Mutating a minibinder against a putative pre-16S rRNA nuclease

Target, a putative pre-16S rRNA nuclease from Armatimonadota (possibly one domain of the protein): MRIAALDYGAKRVGVAVANTELGIPLPAGILPNDLEQIVNWLQRENIERVVVGAPYLMWGEKGERVQEIERFAESLSQRLGIPVELLDERLTTIEAERRLRESNARCAKRKQAVDAVAAALLLEIYLRRLGI

Starting binder, 94 residues: DLLERLRRLLEIIEDIDDPEEEIRRGAIAARVALEILEDGDYPFDPDRPILREFLESFIERSDDPDDPAARDELYFFKRFVRRSYAAILRIARQ

The site on the target spanned a loop and strand running from Glu21 to Ala28, the nearby Arg2, Val17 and Glu45, and a helical face bearing Val117, Ala120, Leu121 and Glu124. The starting binder met it with its third and fourth helices and the loop before the third. All structures and outcomes below were computed from models of the interface, and none was measured. Each trial was made on, and compared with, the best design so far, called the current lead.

Trial 1 made F76I in the binder's fourth helix, where Phe76 lay against the target's Pro25, Pro27, Ala120 and Leu121. What followed was a predicted impairment of binding. The variant could not be placed reliably on the target. Isoleucine is hydrophobic but shorter and branched near the backbone, so it probably could not span this patch as the flat ring did.

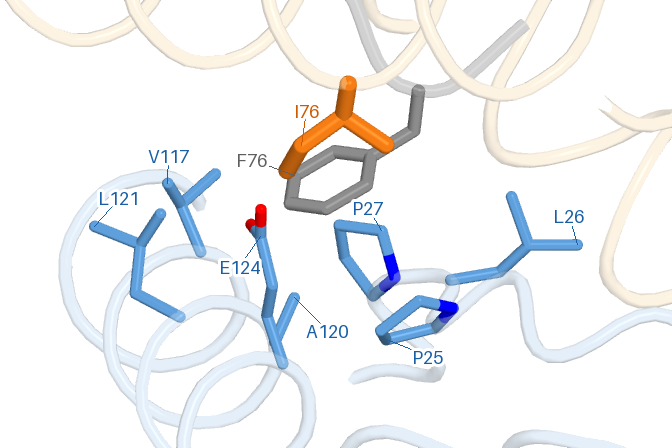
F76I, with the old side chain in gray, the new one in orange and target residues in blue, including Pro25, Pro27, Ala120 and Leu121. These views use one predicted model apiece and draw its polar contacts as dashes; the discussion ignores those that don't recur across predictions.

Trial 2 made A69V in the loop before the fourth helix, where Ala69 only grazed the target's Val114. The computed effect on binding was favorable, and the variant became the current lead. Val69 rested on both Ala113 and Val114, its extra methyl groups probably filling a gap against that nonpolar surface. Elsewhere, the binder's Glu60 and Asp72 formed salt bridges with the target's Lys109 and Arg101, respectively, while Asp72 lost a hydrogen bond to Ser103 and Tyr75 left the target's Arg99.

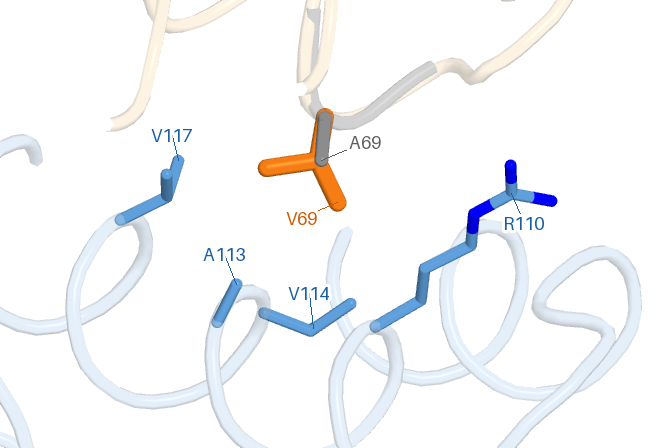
A69V near target Ala113 and Val114, with the old binder laid onto the new pose.

Trial 3 made F76Y, adding a hydroxyl to the ring that covered the target's Pro25, Pro27, Ala120 and Leu121. The addition was expected to make binding weaker. Tyr76 kept most of those contacts and hydrogen-bonded to the target's Glu124, but lost Leu121. The new bond apparently did not repay the lost packing and the cost of bringing a polar group into a nonpolar patch.

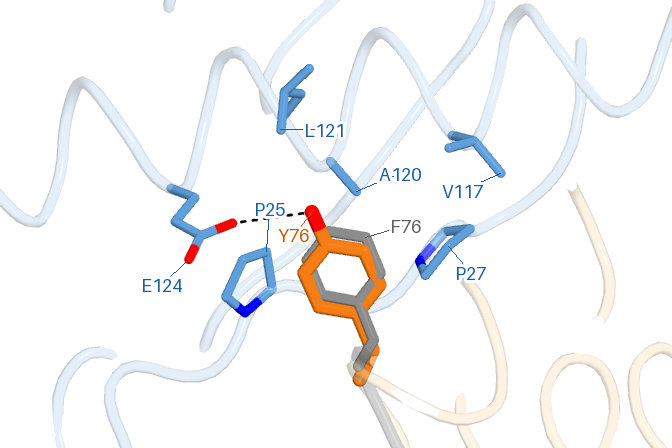
F76Y among target Pro25, Pro27, Ala120, Leu121 and Glu124.

Trial 4 combined D47W, F54I and R61W in the third helix. Asp47 had formed a salt bridge with the target's Arg2, Phe54 had covered Leu26 and Pro27, and Arg61 had brushed Lys109, Arg110 and Ala113. The variant behaved in the prediction as a severely compromised binder. No dependable complex emerged. Losing the charge pair, losing the Phe54 ring or adding bulky tryptophans could each have contributed, and the trial could not separate them.

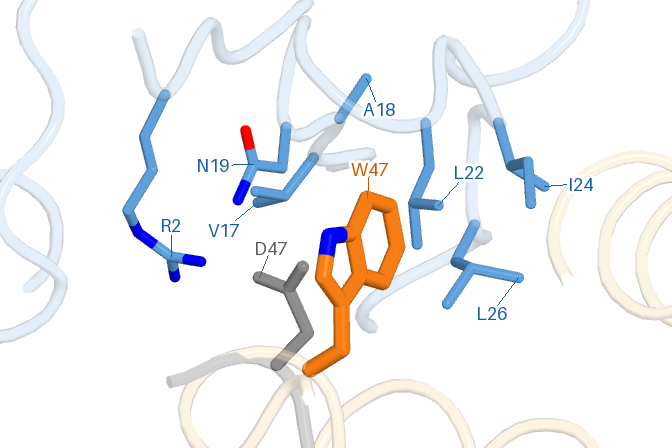
D47W near target Arg2, Asn19 and Leu26, with the variant laid onto the earlier design's pose.

Trial 5 made P68N in the loop before the fourth helix, where Pro68 touched the target's Arg101 and Asn104. According to the prediction, the variant bound about as well as the current lead, and it was not kept. Asn68 retained only a glancing contact with Asn104, which suggested that the proline's packing there contributed little.

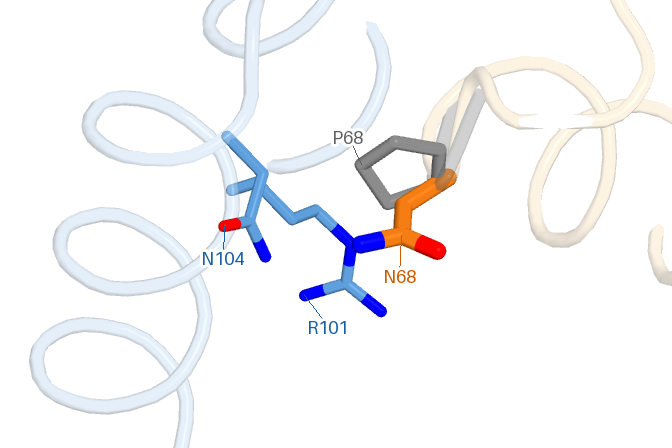
P68N beside target Arg101 and Asn104.

Trial 6 made F76V, again replacing the ring that sat on the target's Pro25, Pro27, Ala120 and Leu121. Swapped into the current lead, the mutation impaired modelled binding. As with isoleucine, the binder's position became uncertain. Taken together, the substitutions suggested that this patch needed both the reach of an aromatic ring and a nonpolar tip.

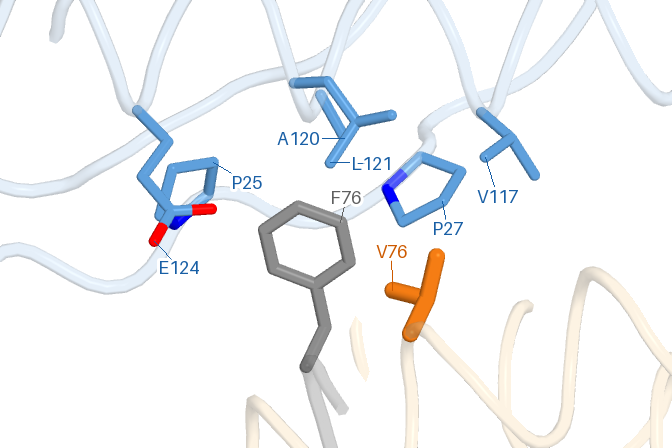
F76V with target Pro25, Pro27, Ala120 and Leu121.

Trial 7 changed the binder by D67K, at a loop aspartate that formed a salt bridge with the target's Arg110. The predicted result was a large impairment, with no trustworthy placement of the binder. Reversing the charge would both remove the bridge and put a positive group near the target's Lys109 and Arg110, so repulsion was a likely cause.

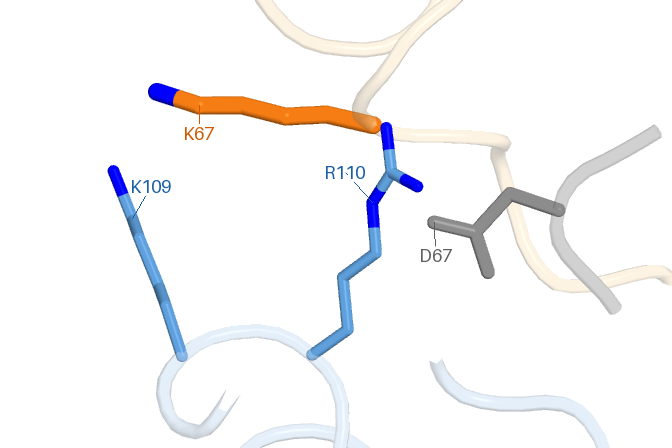
D67K near target Lys109 and Arg110, with the variant laid onto the earlier design's pose.

Trial 8 made F54Y in the third helix, where Phe54 lay over the target's Leu26 and Pro27. Its computed effect on binding was unfavorable. The modelled complex was too uncertain to show new contacts. The hydroxyl may have lacked room or a partner against those nonpolar side chains.

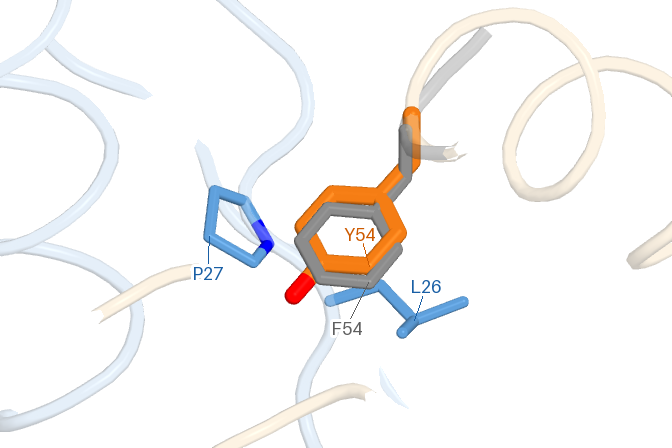
F54Y beside target Leu26 and Pro27.

Trial 9 made L51E, about a turn earlier in the same helix, where Leu51 also touched the target's Leu26. This mutation was expected to weaken binding. Glu51 still reached Leu26, but the binder lost the salt bridges from Asp47 to Arg2 and from Glu60 to Lys109, along with Val69's contact with Val114. A carboxylate is costly to shield from water against a leucine, and it may have unsettled the wider fit.

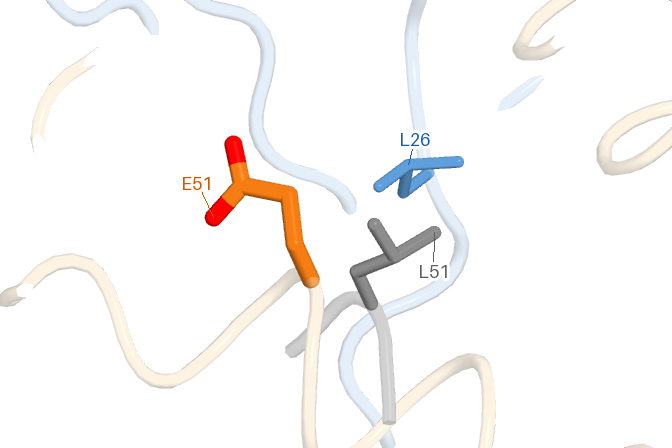
L51E beside target Leu26.

Trial 10 made F54R, replacing the ring over the target's Leu26 and Pro27 with a long, positive side chain. The variant was modelled as a badly compromised binder and found no convincing seat on the target. The penalty exceeded that of tyrosine, consistent with a nonpolar surface that tolerated a charge even less than a hydroxyl.

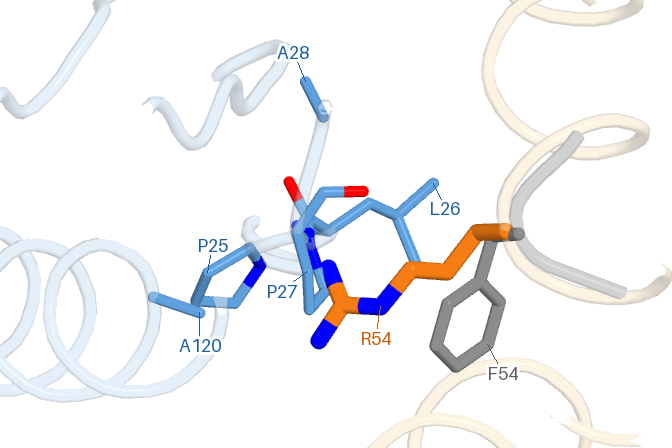
F54R near target Leu26 and Pro27, with the variant laid onto the earlier design's pose.

Trial 11 made P46Q near the start of the third helix, where Pro46 had only slight contact with the target's Arg2. According to the prediction, the variant bound better, and it became the current lead. Gln46 lay against Arg2 and made a backbone hydrogen bond with it, while the neighboring Asp47 settled onto the target's Asn19. Replacing the rigid proline with a longer, flexible residue probably let this end of the helix fit more closely.

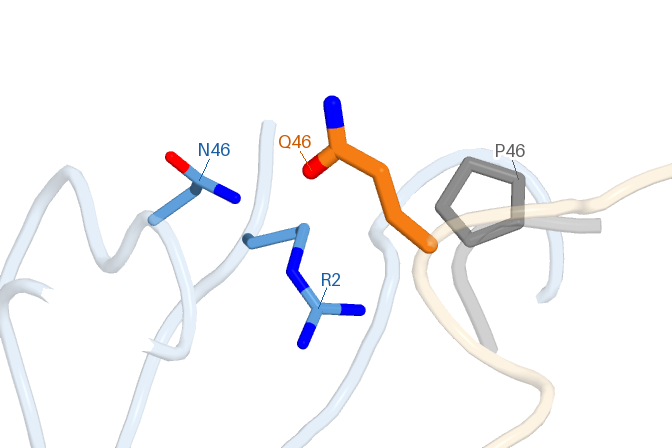
P46Q with target Arg2 and Asn46.

Trial 12 combined F44Y, D47L and F80H. Phe44 had rested on the target's Glu21 and Leu22, Asp47 had bonded to Arg2 and Asn19, and Phe80 had covered Leu22, Ile24 and Leu26. Introduced into the current lead, the set sharply impaired predicted binding. No reliable arrangement of the complex was found. Two nonpolar rings had become more polar and a charge pair had been removed, so the loss could not be assigned to one mutation.

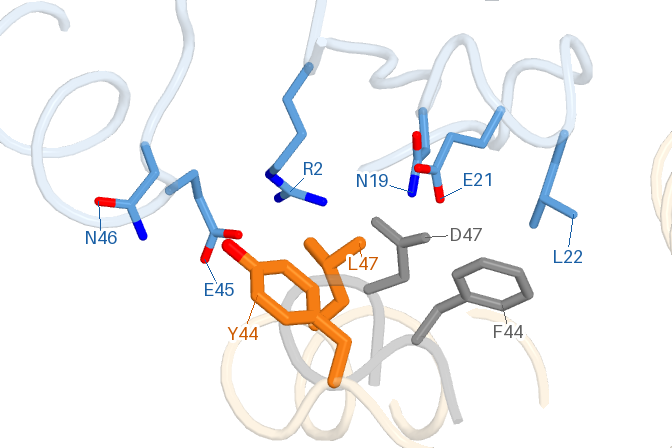
D47L and F44Y near target Arg2, Asn19, Glu21 and Leu22, with the variant laid onto the earlier design's pose.

Trial 13 changed the binder by F44A alone, in the loop where Phe44 met the target's Glu21 and Leu22. A large impairment of binding followed in the prediction. Ala44 made no lasting contact with the target, and Gln46 lost its backbone hydrogen bond to Arg2. The ring therefore seemed both to cover the target's loop and to steady the adjoining end of the third helix.

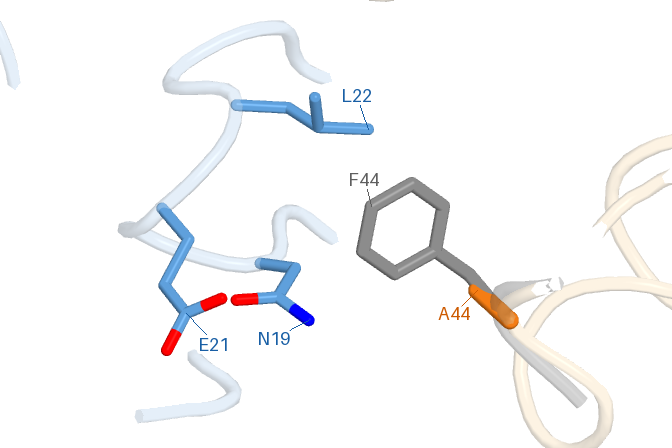
F44A near target Asn19, Glu21 and Leu22.

Trial 14 combined I50A, D72N and E73K. Ile50 had sat among the target's Val17, Leu26, Ala28, Trp41 and Glu45. Asp72 had touched Val117 and formed a salt bridge with Arg101, while Glu73 had no consistent partner. The computed effect on binding was strongly unfavorable, and the binder's placement was unresolved. Alanine may have left a cavity, and the other mutations made the binder less negative near a basic part of the target, but neither explanation was isolated.

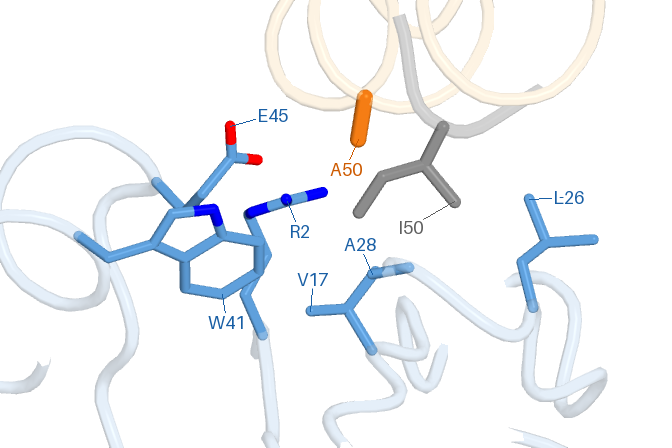
I50A among target Val17, Leu26, Ala28, Trp41 and Glu45.

Trial 15 combined Y75F, F76E and R83H in the fourth helix. Tyr75 had hydrogen-bonded to the target's Glu124, Phe76 had covered the patch from Pro25 to Leu121 described above, and Arg83 had touched Ile24 and bonded to the backbone of Leu22. Together they were expected to make binding much weaker. Phe75 lost hold of the target and Glu76 sat near the like-charged Glu124, though His83 kept the backbone bond and touched Leu22 and Ile24.

The binder also shifted. Its Gln46, Ile50 and Phe54 lost contacts with the target's Arg2, Glu45 and Pro27, respectively, and its Arg61 approached the like-charged Arg110, although Asp72 gained a salt bridge to Arg106. F76E was a plausible culprit given the earlier trials at that position, but it was not tested alone.

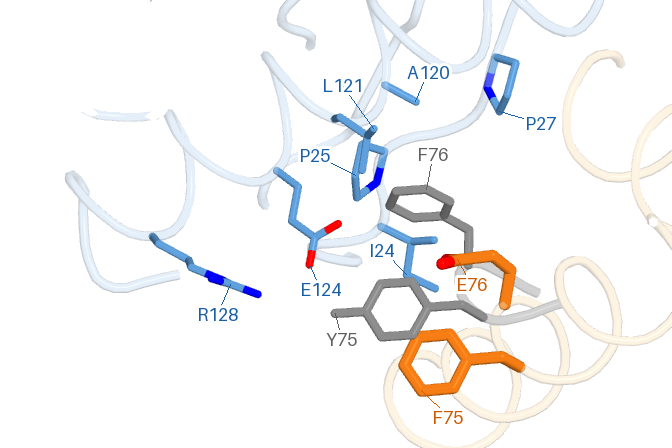
F76E and Y75F near target Pro25, Pro27, Leu121 and Glu124.

Trial 16 made D47Y, replacing the aspartate that paired with the target's Arg2 and hydrogen-bonded to Asn19. The variant behaved in the model as a much poorer binder than the current lead. Yet Tyr47 touched the target's Ala18, Asn19, Leu22 and Leu26 and bonded to the backbone of Asn19 and Ile24, and Gln46 gained a hydrogen bond to Asn19. These contacts apparently could not replace the salt bridge to Arg2. That reading also fitted the combinations containing D47W and D47L, which likewise removed the charge.

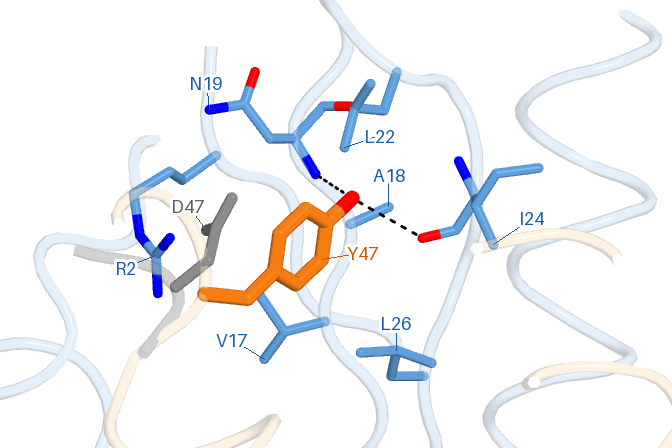
D47Y with target Arg2, Asn19, Leu22, Ile24 and Leu26.

Trial 17 made E73Y in the fourth helix, where Glu73 had no persistent contact with the target. The variant was predicted to bind better and replaced the current lead. Tyr73 reached the target's Pro27 and Val117. Its ring probably extended the nonpolar contact around the binder's Phe76, covering surface that glutamate had left unused.

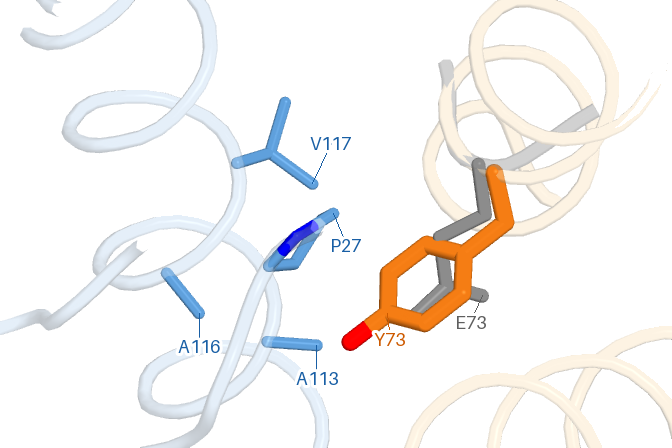
E73Y near target Pro27, Ala113, Ala116 and Val117.

Trial 18 combined I50V, S57D and A87V. Ile50 had touched the target's Val17, Leu26, Ala28, Trp41 and Glu45, Ser57 had no regular partner, and Ala87 only skimmed Leu22. Swapped into the current lead, the set boosted predicted binding, and all three mutations were carried forward. Val50 kept only Val17 and Glu45, Asp57 stayed clear of the target, and Val87 settled against Leu22. The binder's Gln46, Pro68 and Val69 also gained contacts with the target's Asn46, Arg110 and Val114, respectively. Better coverage of Leu22 may have helped, but no single mutation could be credited.

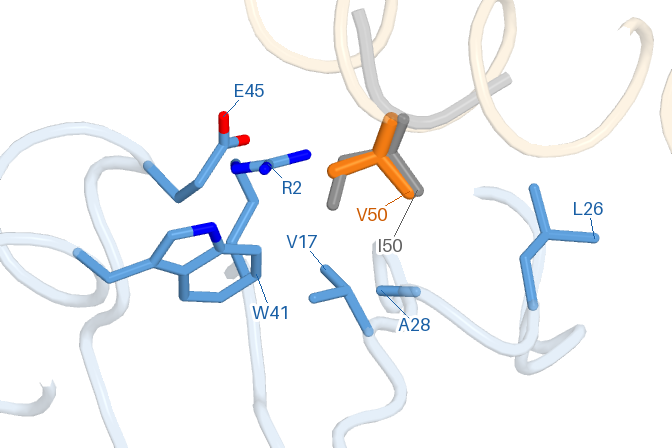
I50V among target Val17, Leu26, Ala28, Trp41 and Glu45.

Trial 19 changed the binder by L89R in the fourth helix, where Leu89 did not engage the target. The prediction showed essentially no net effect on binding, and the current lead stayed. Arg89 did not engage the target either, which probably explained the tolerance. The binder's Asp67 gained a contact with Arg110 and Val69 lost those with Val114 and Val117, distant changes that the contacts at position 89 did not explain.

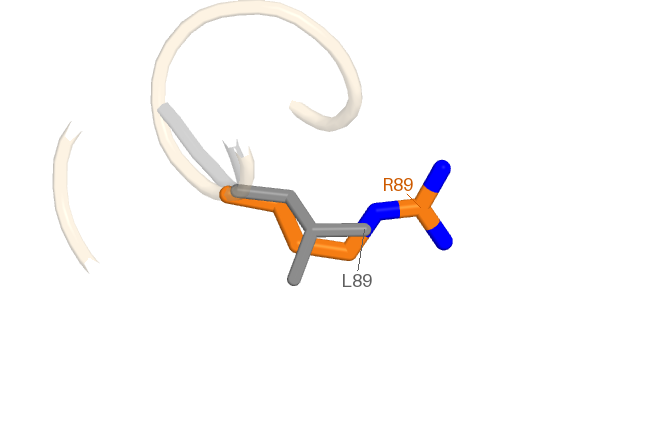
L89R, with no target residue close enough to be drawn.

The best design was the one from trial 18, carrying P46Q, I50V, S57D, A69V, E73Y and A87V. It was predicted to bind far better than the starting design, through a confidently modelled interface.

Final binder: DLLERLRRLLEIIEDIDDPEEEIRRGAIAARVALEILEDGDYPFDQDRPVLREFLEDFIERSDDPDDPVARDYLYFFKRFVRRSYAVILRIARQ

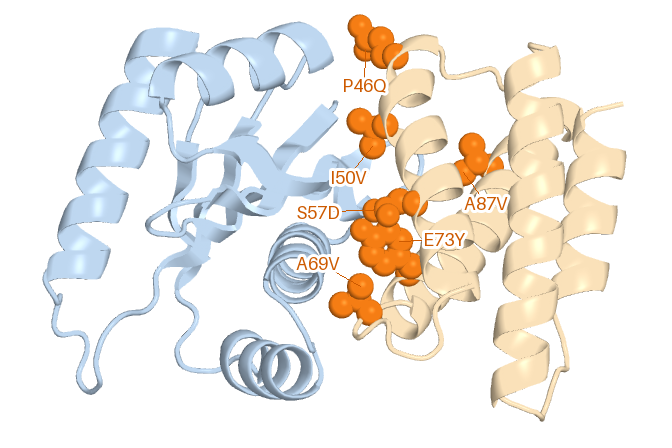
The whole final complex, with the target in pale blue, the binder in pale orange and the side chains that differ from the start as orange spheres.

The predictions favored a nonpolar center built on the binder's phenylalanines: Phe76 over the target's Pro25, Pro27, Ala120 and Leu121, Phe54 over Leu26 and Pro27, and Phe44 against Glu21 and Leu22. They also favored leucine over an acid at position 51, and added coverage from valine at 69 and tyrosine at 73 along the target's helix from Ala113 to Val117. Valine at 50 and 87 was favored only as part of a combination. Phe80 on the target's Leu22, Ile24 and Leu26, Tyr75 bonded to Glu124 and Arg83 bonded to the Leu22 backbone persisted in the final model, but were never mutated alone.

Around that center, the predictions favored an aspartate at 47 for the target's Arg2, with glutamine rather than proline beside it at 46. They also favored an acidic stretch facing the target's basic residues, where the final design paired Asp64 with Arg110, Asp66 with Arg106 and Asp72 with Arg101. They disfavored smaller side chains at 44 and 76, hydroxyls or charges at 54 and 76, a positive charge at 67, and giving up the Arg2 salt bridge for a bulkier residue, even one that touched more of the target.